The target is the sulfurtransferase TusA from Litorivicinus lipolyticus. Its sequence is: MIIGMIDSEQGTKTLNTHGTWCPEPISLLSEAIDSMAPGQQIQLLCSDPAALRDVPKYCAALGHRLLQTDQDSDMNSCFLIQIK

The binder is a 125-residue nanobody, which starts as: QVQLVETGGGLVQAGGSLRLSCAASGRTSSISLMAWFRQAPGTEREFVALITRRGFTLYADSVKGRFVISRDNDKNMAYLQMNSLKSEDTAIYYCGAALDMLSYNVLSEEAYDYWGQGTQVTVSS

The site runs from a TusA strand (Lys13 to Asn16) through a loop (His18 to Thr20) to a helix face (Glu24 to Asp34), where acidic side chains flank the hydrophobic Leu28. The nanobody's CDR2 loop lies against the helix, while CDR3 reaches across the helix, strand and loop. Numbering is sequential along each chain and follows no antibody scheme.

All structures and changes in binding here are computed predictions, not measurements. Each variant is compared with the baseline, meaning the best design up to that point.

## Variant 1: F56W

Q: After the F56W swap in CDR2, does binding to TusA go down?

A: Yes, predicted binding goes down, and Phe56 stays. Its ring rests against Glu24, Ser27 and Leu28 of the target helix. Tryptophan's larger ring may fit this surface poorly, but the variant cannot be placed reliably on the target, so its contacts are unknown.

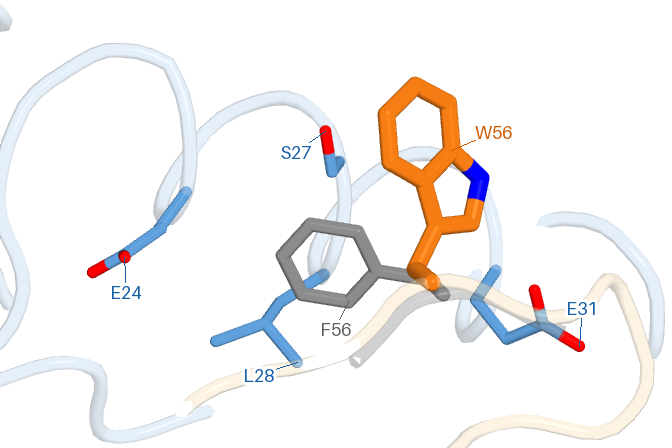
F56W, with the old side chain in gray, the new one in orange, and target Glu24, Ser27, Leu28 and Glu31 in blue. Here and below, any dashes link polar atoms that lie close in one sampled model; the description keeps to bonds found in a majority of the models.

## Variant 2: L107I

Q: Does L107I, in CDR3, give TusA a stronger partner than the baseline?

A: No, it is predicted to give a weaker one, so Leu107 remains. Leucine lies against Gly19 in the target loop. Isoleucine branches closer to the backbone, which might spoil that fit, though there is no dependable model of the complex to check this against.

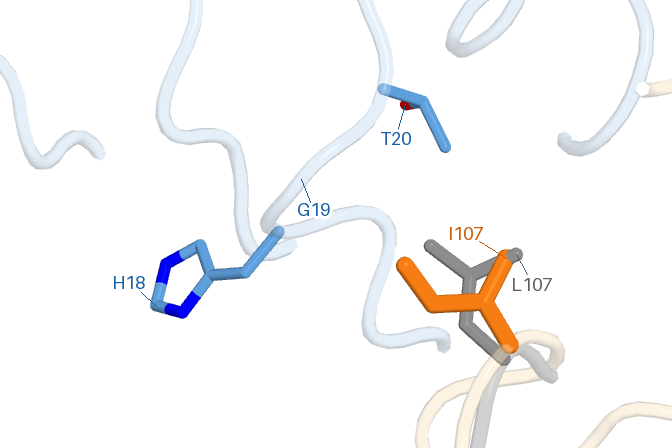
L107I beside target His18, Gly19 and Thr20.

## Variant 3: L102T

Q: Does L102T, in CDR3, weaken or strengthen the association?

A: It strengthens the modelled association, and Thr102 enters the baseline. Leucine touches target Lys13 and Leu15, whereas the smaller, more polar threonine touches Lys13 and Thr14. Next door, binder Met101 gains contact with target Ala32. The benefit may come from how the surrounding loop settles more than from threonine itself.

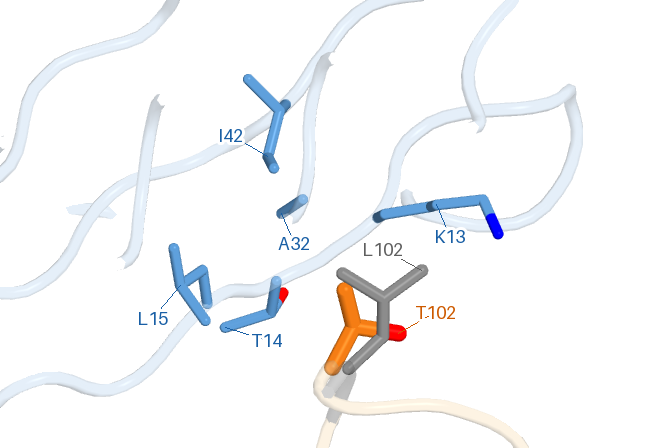
L102T with target Lys13, Thr14, Leu15 and Ala32.

## Variant 4: F56Y

Q: Is F56Y affinity-enhancing, affinity-reducing or affinity-neutral?

A: Affinity-enhancing in the prediction, so Tyr56 is carried forward. With its added hydroxyl, the ring keeps target Ser27 and Leu28 and trades Glu24 for Glu31. Salt bridges form from binder Arg54 to target Glu31 and from binder Lys64 to target Glu24, while binder Arg53 and Arg54 lose their backbone hydrogen bonds to Glu31. Better charge pairing with the acidic helix could explain the gain in this setting.

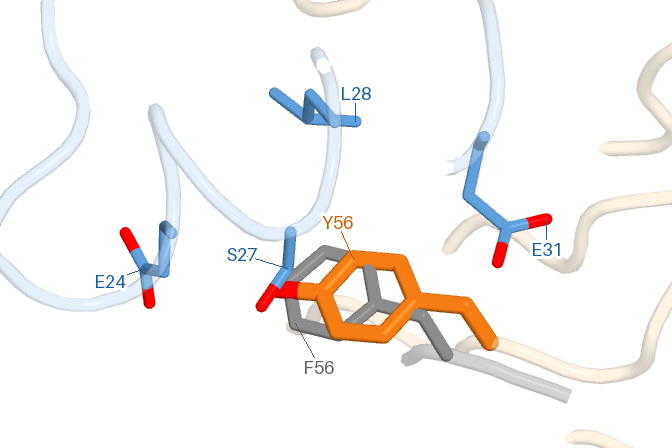
F56Y against target Glu24, Ser27, Leu28 and Glu31.

## Variant 5: N105D

Q: Which word fits binding after N105D in CDR3: stronger or weaker?

A: Weaker, by a large predicted margin, and the swap is dropped. Binder Asn105 sits against target Asn16 and hydrogen-bonds to the backbone of His18. Aspartate has nearly the same shape, but its side chain is charged and cannot donate a hydrogen bond. Loss of that donor is a plausible cause, although the variant's position on the target is too uncertain to show it.

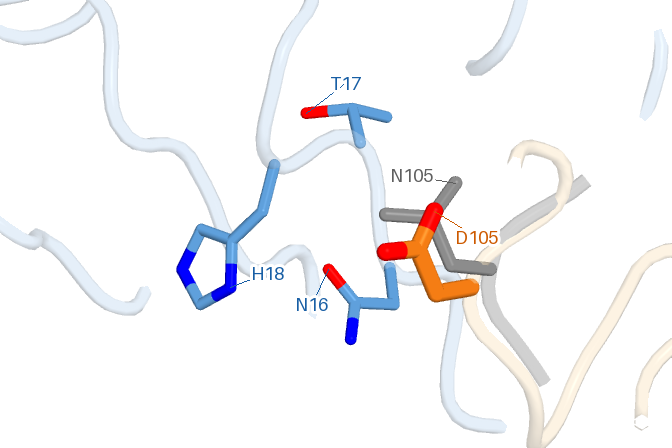
N105D near target Asn16, Thr17 and His18.

## Variant 6: M101I

Q: Can M101I, in CDR3, be regarded as beneficial for engaging TusA?

A: No, it is computed to be detrimental, and Met101 stays. Methionine contacts target Leu28, Glu31 and Ala32; isoleucine exchanges Leu28 for Leu15. Binder Tyr56 also loses Leu28, and binder Arg54 loses its hydrogen bond to target Ser30 and its salt bridge with Glu31, though binder Arg53 regains its backbone bond. A flexible, unbranched chain seems to follow the helix better.

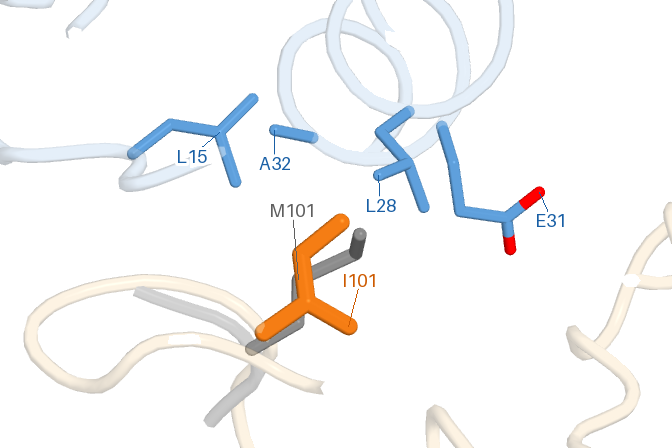
M101I among target Leu15, Leu28, Glu31 and Ala32.

## Variant 7: S103G

Q: Does binding drop after the S103G swap in CDR3?

A: No, predicted binding rises instead, and Gly103 joins the baseline. Serine and glycine both make a backbone-to-backbone hydrogen bond with target Thr14. Elsewhere, binder Asp100 gains a salt bridge with target Lys13, while binder Arg54 loses a hydrogen bond to the backbone of target Ser30. Glycine allows backbone angles that other residues resist, which may help CDR3 lie along the strand.

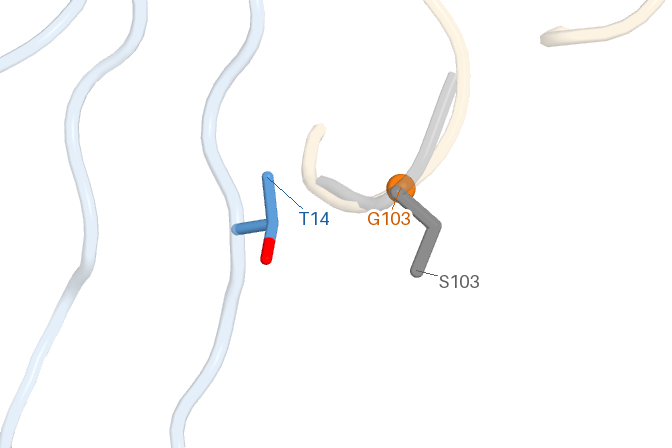
S103G next to target Thr14.

## Variant 8: V106W

Q: Would TusA find a stronger partner in the CDR3 variant V106W?

A: No, a far weaker one is predicted, so Val106 is retained. Valine touches target Leu28. Tryptophan reaches both Leu15 and Leu28, but the nanobody shifts on the target. Binder Arg54 loses its salt bridge with target Glu31 and its packing against Asp34, and binder Leu58 leaves target Glu24, although CDR2 recovers backbone bonds to Glu31. The bulky ring probably finds room only by displacing the rest of the interface.

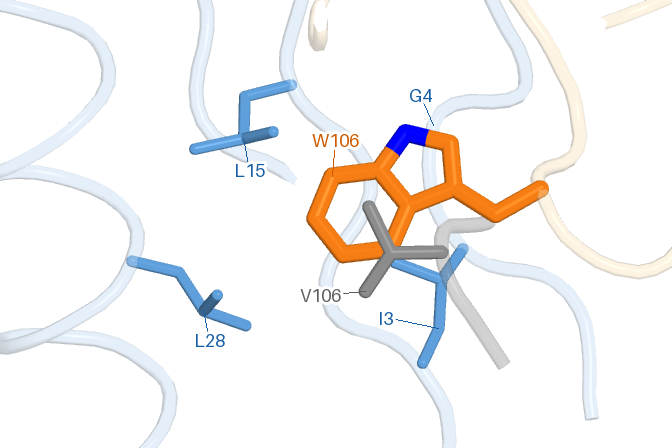
V106W with target Ile3, Gly4, Leu15 and Leu28.

## Variant 9: G103L

Q: Is the association weakened or strengthened by G103L?

A: It is greatly weakened in the model, and Gly103 stays. Glycine's backbone hydrogen bond with target Thr14 disappears, and leucine only grazes that residue. Binder Thr102 loses its hold on Thr14 too. Since both serine and glycine support the bond, a large side chain here likely keeps the two backbones apart.

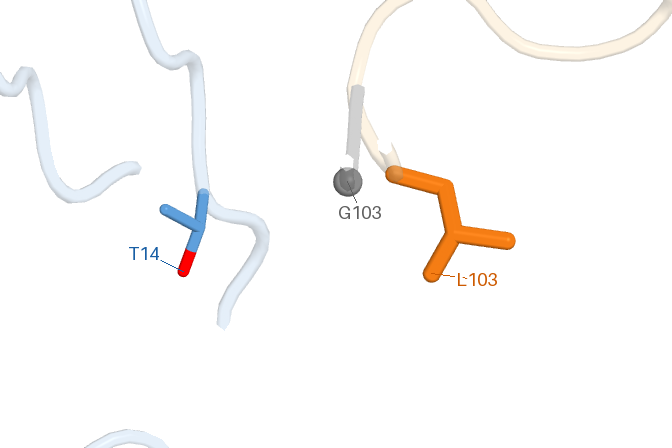
G103L beside target Thr14.

## Variant 10: Y56E

Q: How should Y56E be classed: as enhancing affinity, reducing it or neutral?

A: As sharply reducing predicted affinity, so the baseline keeps Tyr56. Tyrosine covers target Ser27, Leu28 and Glu31, while glutamate reaches only Ser27. Binder Val106 also loses Leu28. Restored CDR2 backbone bonds to Glu31 do not make up the difference. The likely costs are the missing ring surface and a negative charge placed beside an already acidic helix.

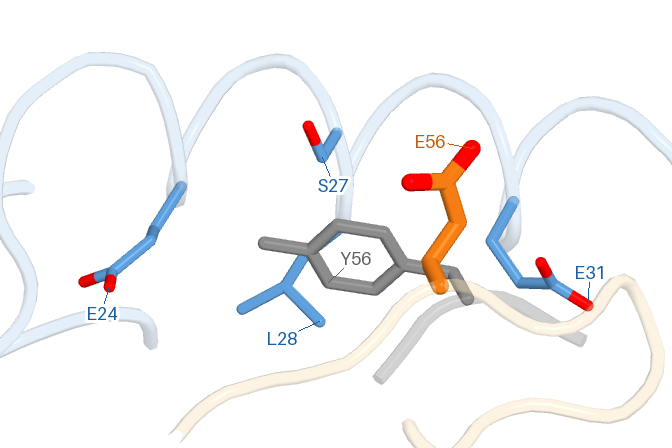
Y56E facing target Glu24, Ser27, Leu28 and Glu31.

## Variant 11: N105I

Q: Stronger or weaker: which describes binding with N105I?

A: Much weaker, according to the prediction, and Asn105 remains. Isoleucine lies against target Asn16 and His18, but it cannot make asparagine's hydrogen bond to the His18 backbone. Binder Met101 gains target Leu15 as binder Val106 loses target Leu28. Together with N105D, this suggests that neither similar shape nor hydrophobic contact replaces the amide's hydrogen bond.

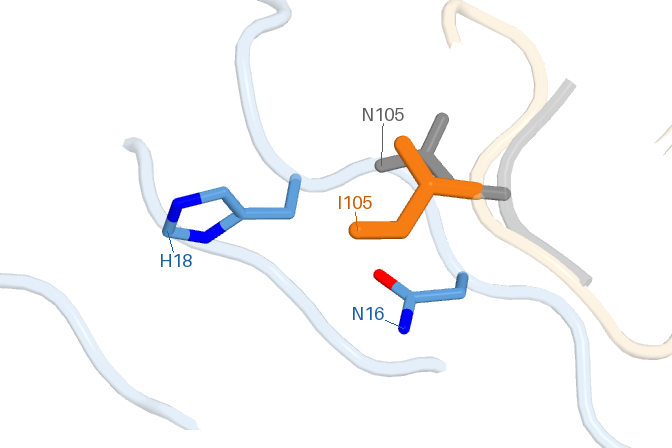
N105I alongside target Asn16 and His18.

## Variant 12: L58V

Q: Does L58V, in CDR2, count as beneficial for engaging the target?

A: Yes, it is predicted to be beneficial, and Val58 is adopted. Leucine contacts target Glu24 and Leu28; the shorter valine contacts Thr20 and Glu24. Binder Arg53 and Arg54 regain backbone hydrogen bonds to target Glu31, and Arg54 bonds to the backbone of target Ser30. In exchange, Arg54 gives up salt bridges with target Glu31 and Asp34, and binder Tyr56 leaves Leu28. The smaller side chain may let CDR2 seat itself better for hydrogen bonding.

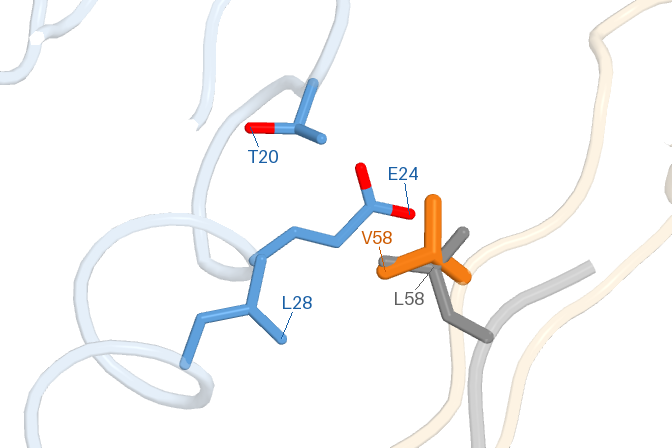
L58V with target Thr20, Glu24 and Leu28.

## Variant 13: M101Y

Q: With the M101Y swap, does binding fall?

A: Yes, computed binding falls, and Met101 is kept. Methionine now touches target Leu15, Leu28, Glu31 and Ala32. Tyrosine loses Glu31 but adds hydrogen bonds to the backbones of Leu28 and Ala32. Binder Arg54 trades its bond to the target Ser30 backbone for a salt bridge with Asp34. These contacts do not clearly explain the decline; perhaps a rigid ring fits less comfortably than methionine.

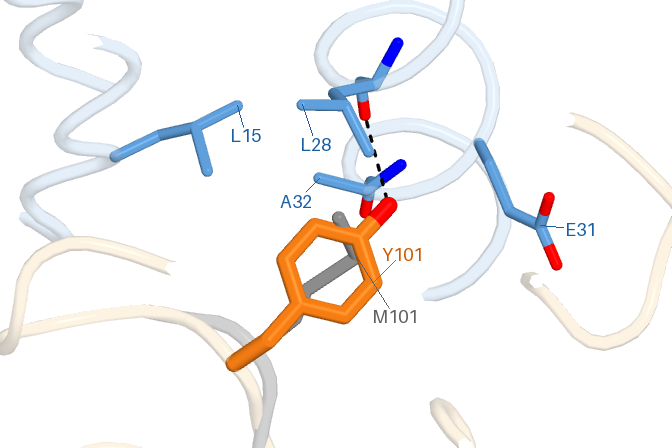
M101Y amid target Leu15, Leu28, Glu31 and Ala32.

## Variant 14: L107H

Q: Does L107H make the nanobody a stronger partner than the baseline?

A: No, it is expected to be a much weaker one, so Leu107 stays. Both side chains rest on target Gly19 and Thr20, and the salt bridge between binder Asp100 and target Lys13 is lost. That hardly accounts for so large a drop. With L107I, the result hints that this spot prefers leucine's particular nonpolar shape.

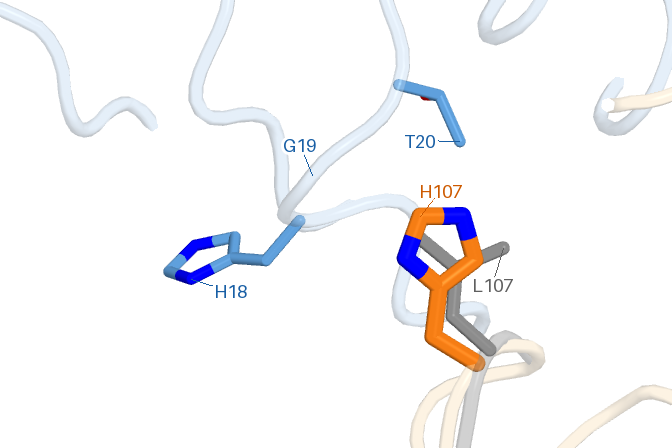
L107H by target His18, Gly19 and Thr20.

## Variant 15: M101D

Q: Does M101D loosen or tighten the association with TusA?

A: It loosens the predicted association severely and is discarded. No trustworthy arrangement of the complex emerges for this variant. Methionine spans target Leu15, Leu28, Glu31 and Ala32, so a short, charged aspartate would presumably give up hydrophobic packing while being repelled by Glu31.

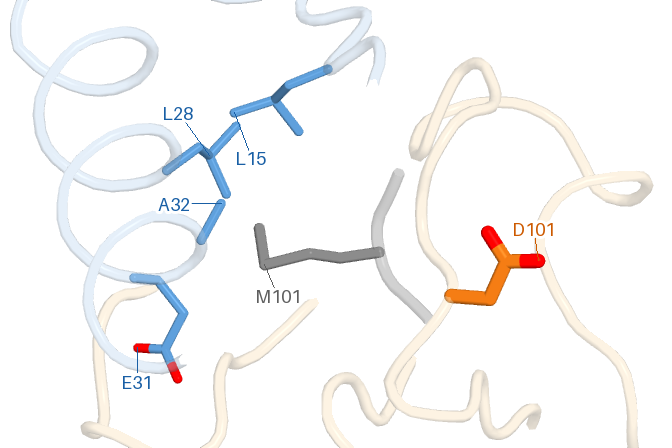
M101D laid onto the baseline's pose, with target Leu15, Leu28, Glu31 and Ala32.

## Variant 16: T102L

Q: Is T102L, which restores the starting residue, affinity-enhancing, affinity-reducing or affinity-neutral?

A: About affinity-neutral in the prediction, so Thr102 remains. Leucine keeps threonine's contacts with target Lys13 and Thr14 and adds Leu15. However, binder Met101 loses Leu15 and binder Asp100 loses its salt bridge with Lys13, so the changes may cancel. Threonine's earlier advantage appears to depend on the surrounding sequence, which has since changed at binder positions 58 and 103.

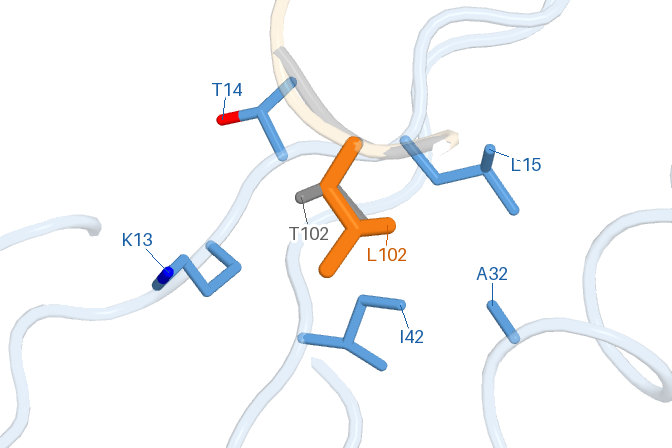
T102L near target Lys13, Thr14, Leu15 and Ala32.

## Variant 17: Y56F

Q: Which word suits binding after Y56F: stronger or weaker?

A: Neither; predicted binding is about equal, and Tyr56 stays. Tyrosine touches target Ser27 and Glu31, while phenylalanine keeps only Ser27, and binder Val58 loses target Thr20. The hydroxyl seems to matter little in this baseline, despite the earlier gain from F56Y. Set beside Y56E and F56W, this points to a single aromatic ring as the useful feature.

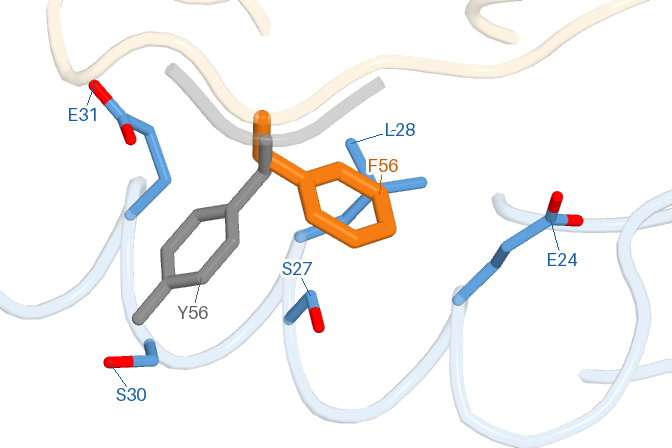
Y56F against target Glu24, Ser27, Leu28, Ser30 and Glu31.

## The final design

The best design carries F56Y, L58V, L102T and S103G. It is predicted to bind far better than the starting nanobody, and its interface is modelled with confidence.

Its sequence is: QVQLVETGGGLVQAGGSLRLSCAASGRTSSISLMAWFRQAPGTEREFVALITRRGYTVYADSVKGRFVISRDNDKNMAYLQMNSLKSEDTAIYYCGAALDMTGYNVLSEEAYDYWGQGTQVTVSS

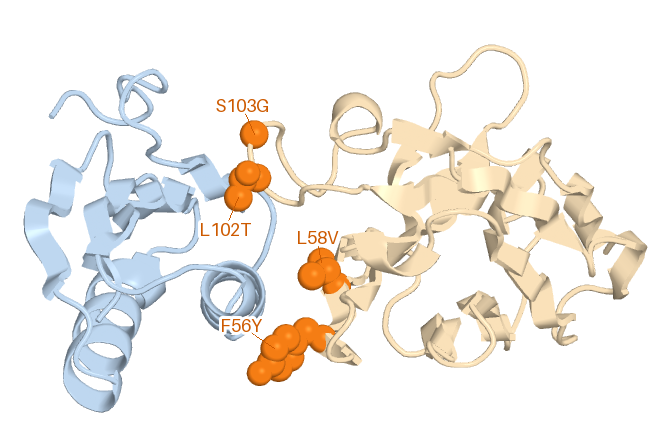
The whole final complex, with the target in pale blue, the binder in pale orange and the side chains that differ from the start as orange spheres.

## What TusA wants from a binder

Along the target helix, the predictions favor hydrogen-bonding partners beside a modest aromatic ring. Binder Thr52, Arg53 and Arg54 all bond to target Glu31, though no swap tests them directly. Binder position 56 suits tyrosine or phenylalanine, and position 58 does better with valine than leucine. Between helix and strand, the flexible, hydrophobic Met101 of the binder is preferred to isoleucine, tyrosine and aspartate.

Along the target strand and loop, they favor close backbone pairing: binder Gly103 bonds with target Thr14, and binder Val106 with target Asn16, so both positions are best kept small. Binder Asn105 supplies an amide for the target His18 backbone, binder Leu107 covers target Gly19 and Thr20, and binder Asp100 pairs with target Lys13. Binder position 102 accepts threonine or leucine in the final setting.

The predictions argue against negative charge at binder positions 56, 101 and 105, against extra bulk at 56, 103 and 106, and against replacing Asn105 or Leu107, even with a close chemical relative.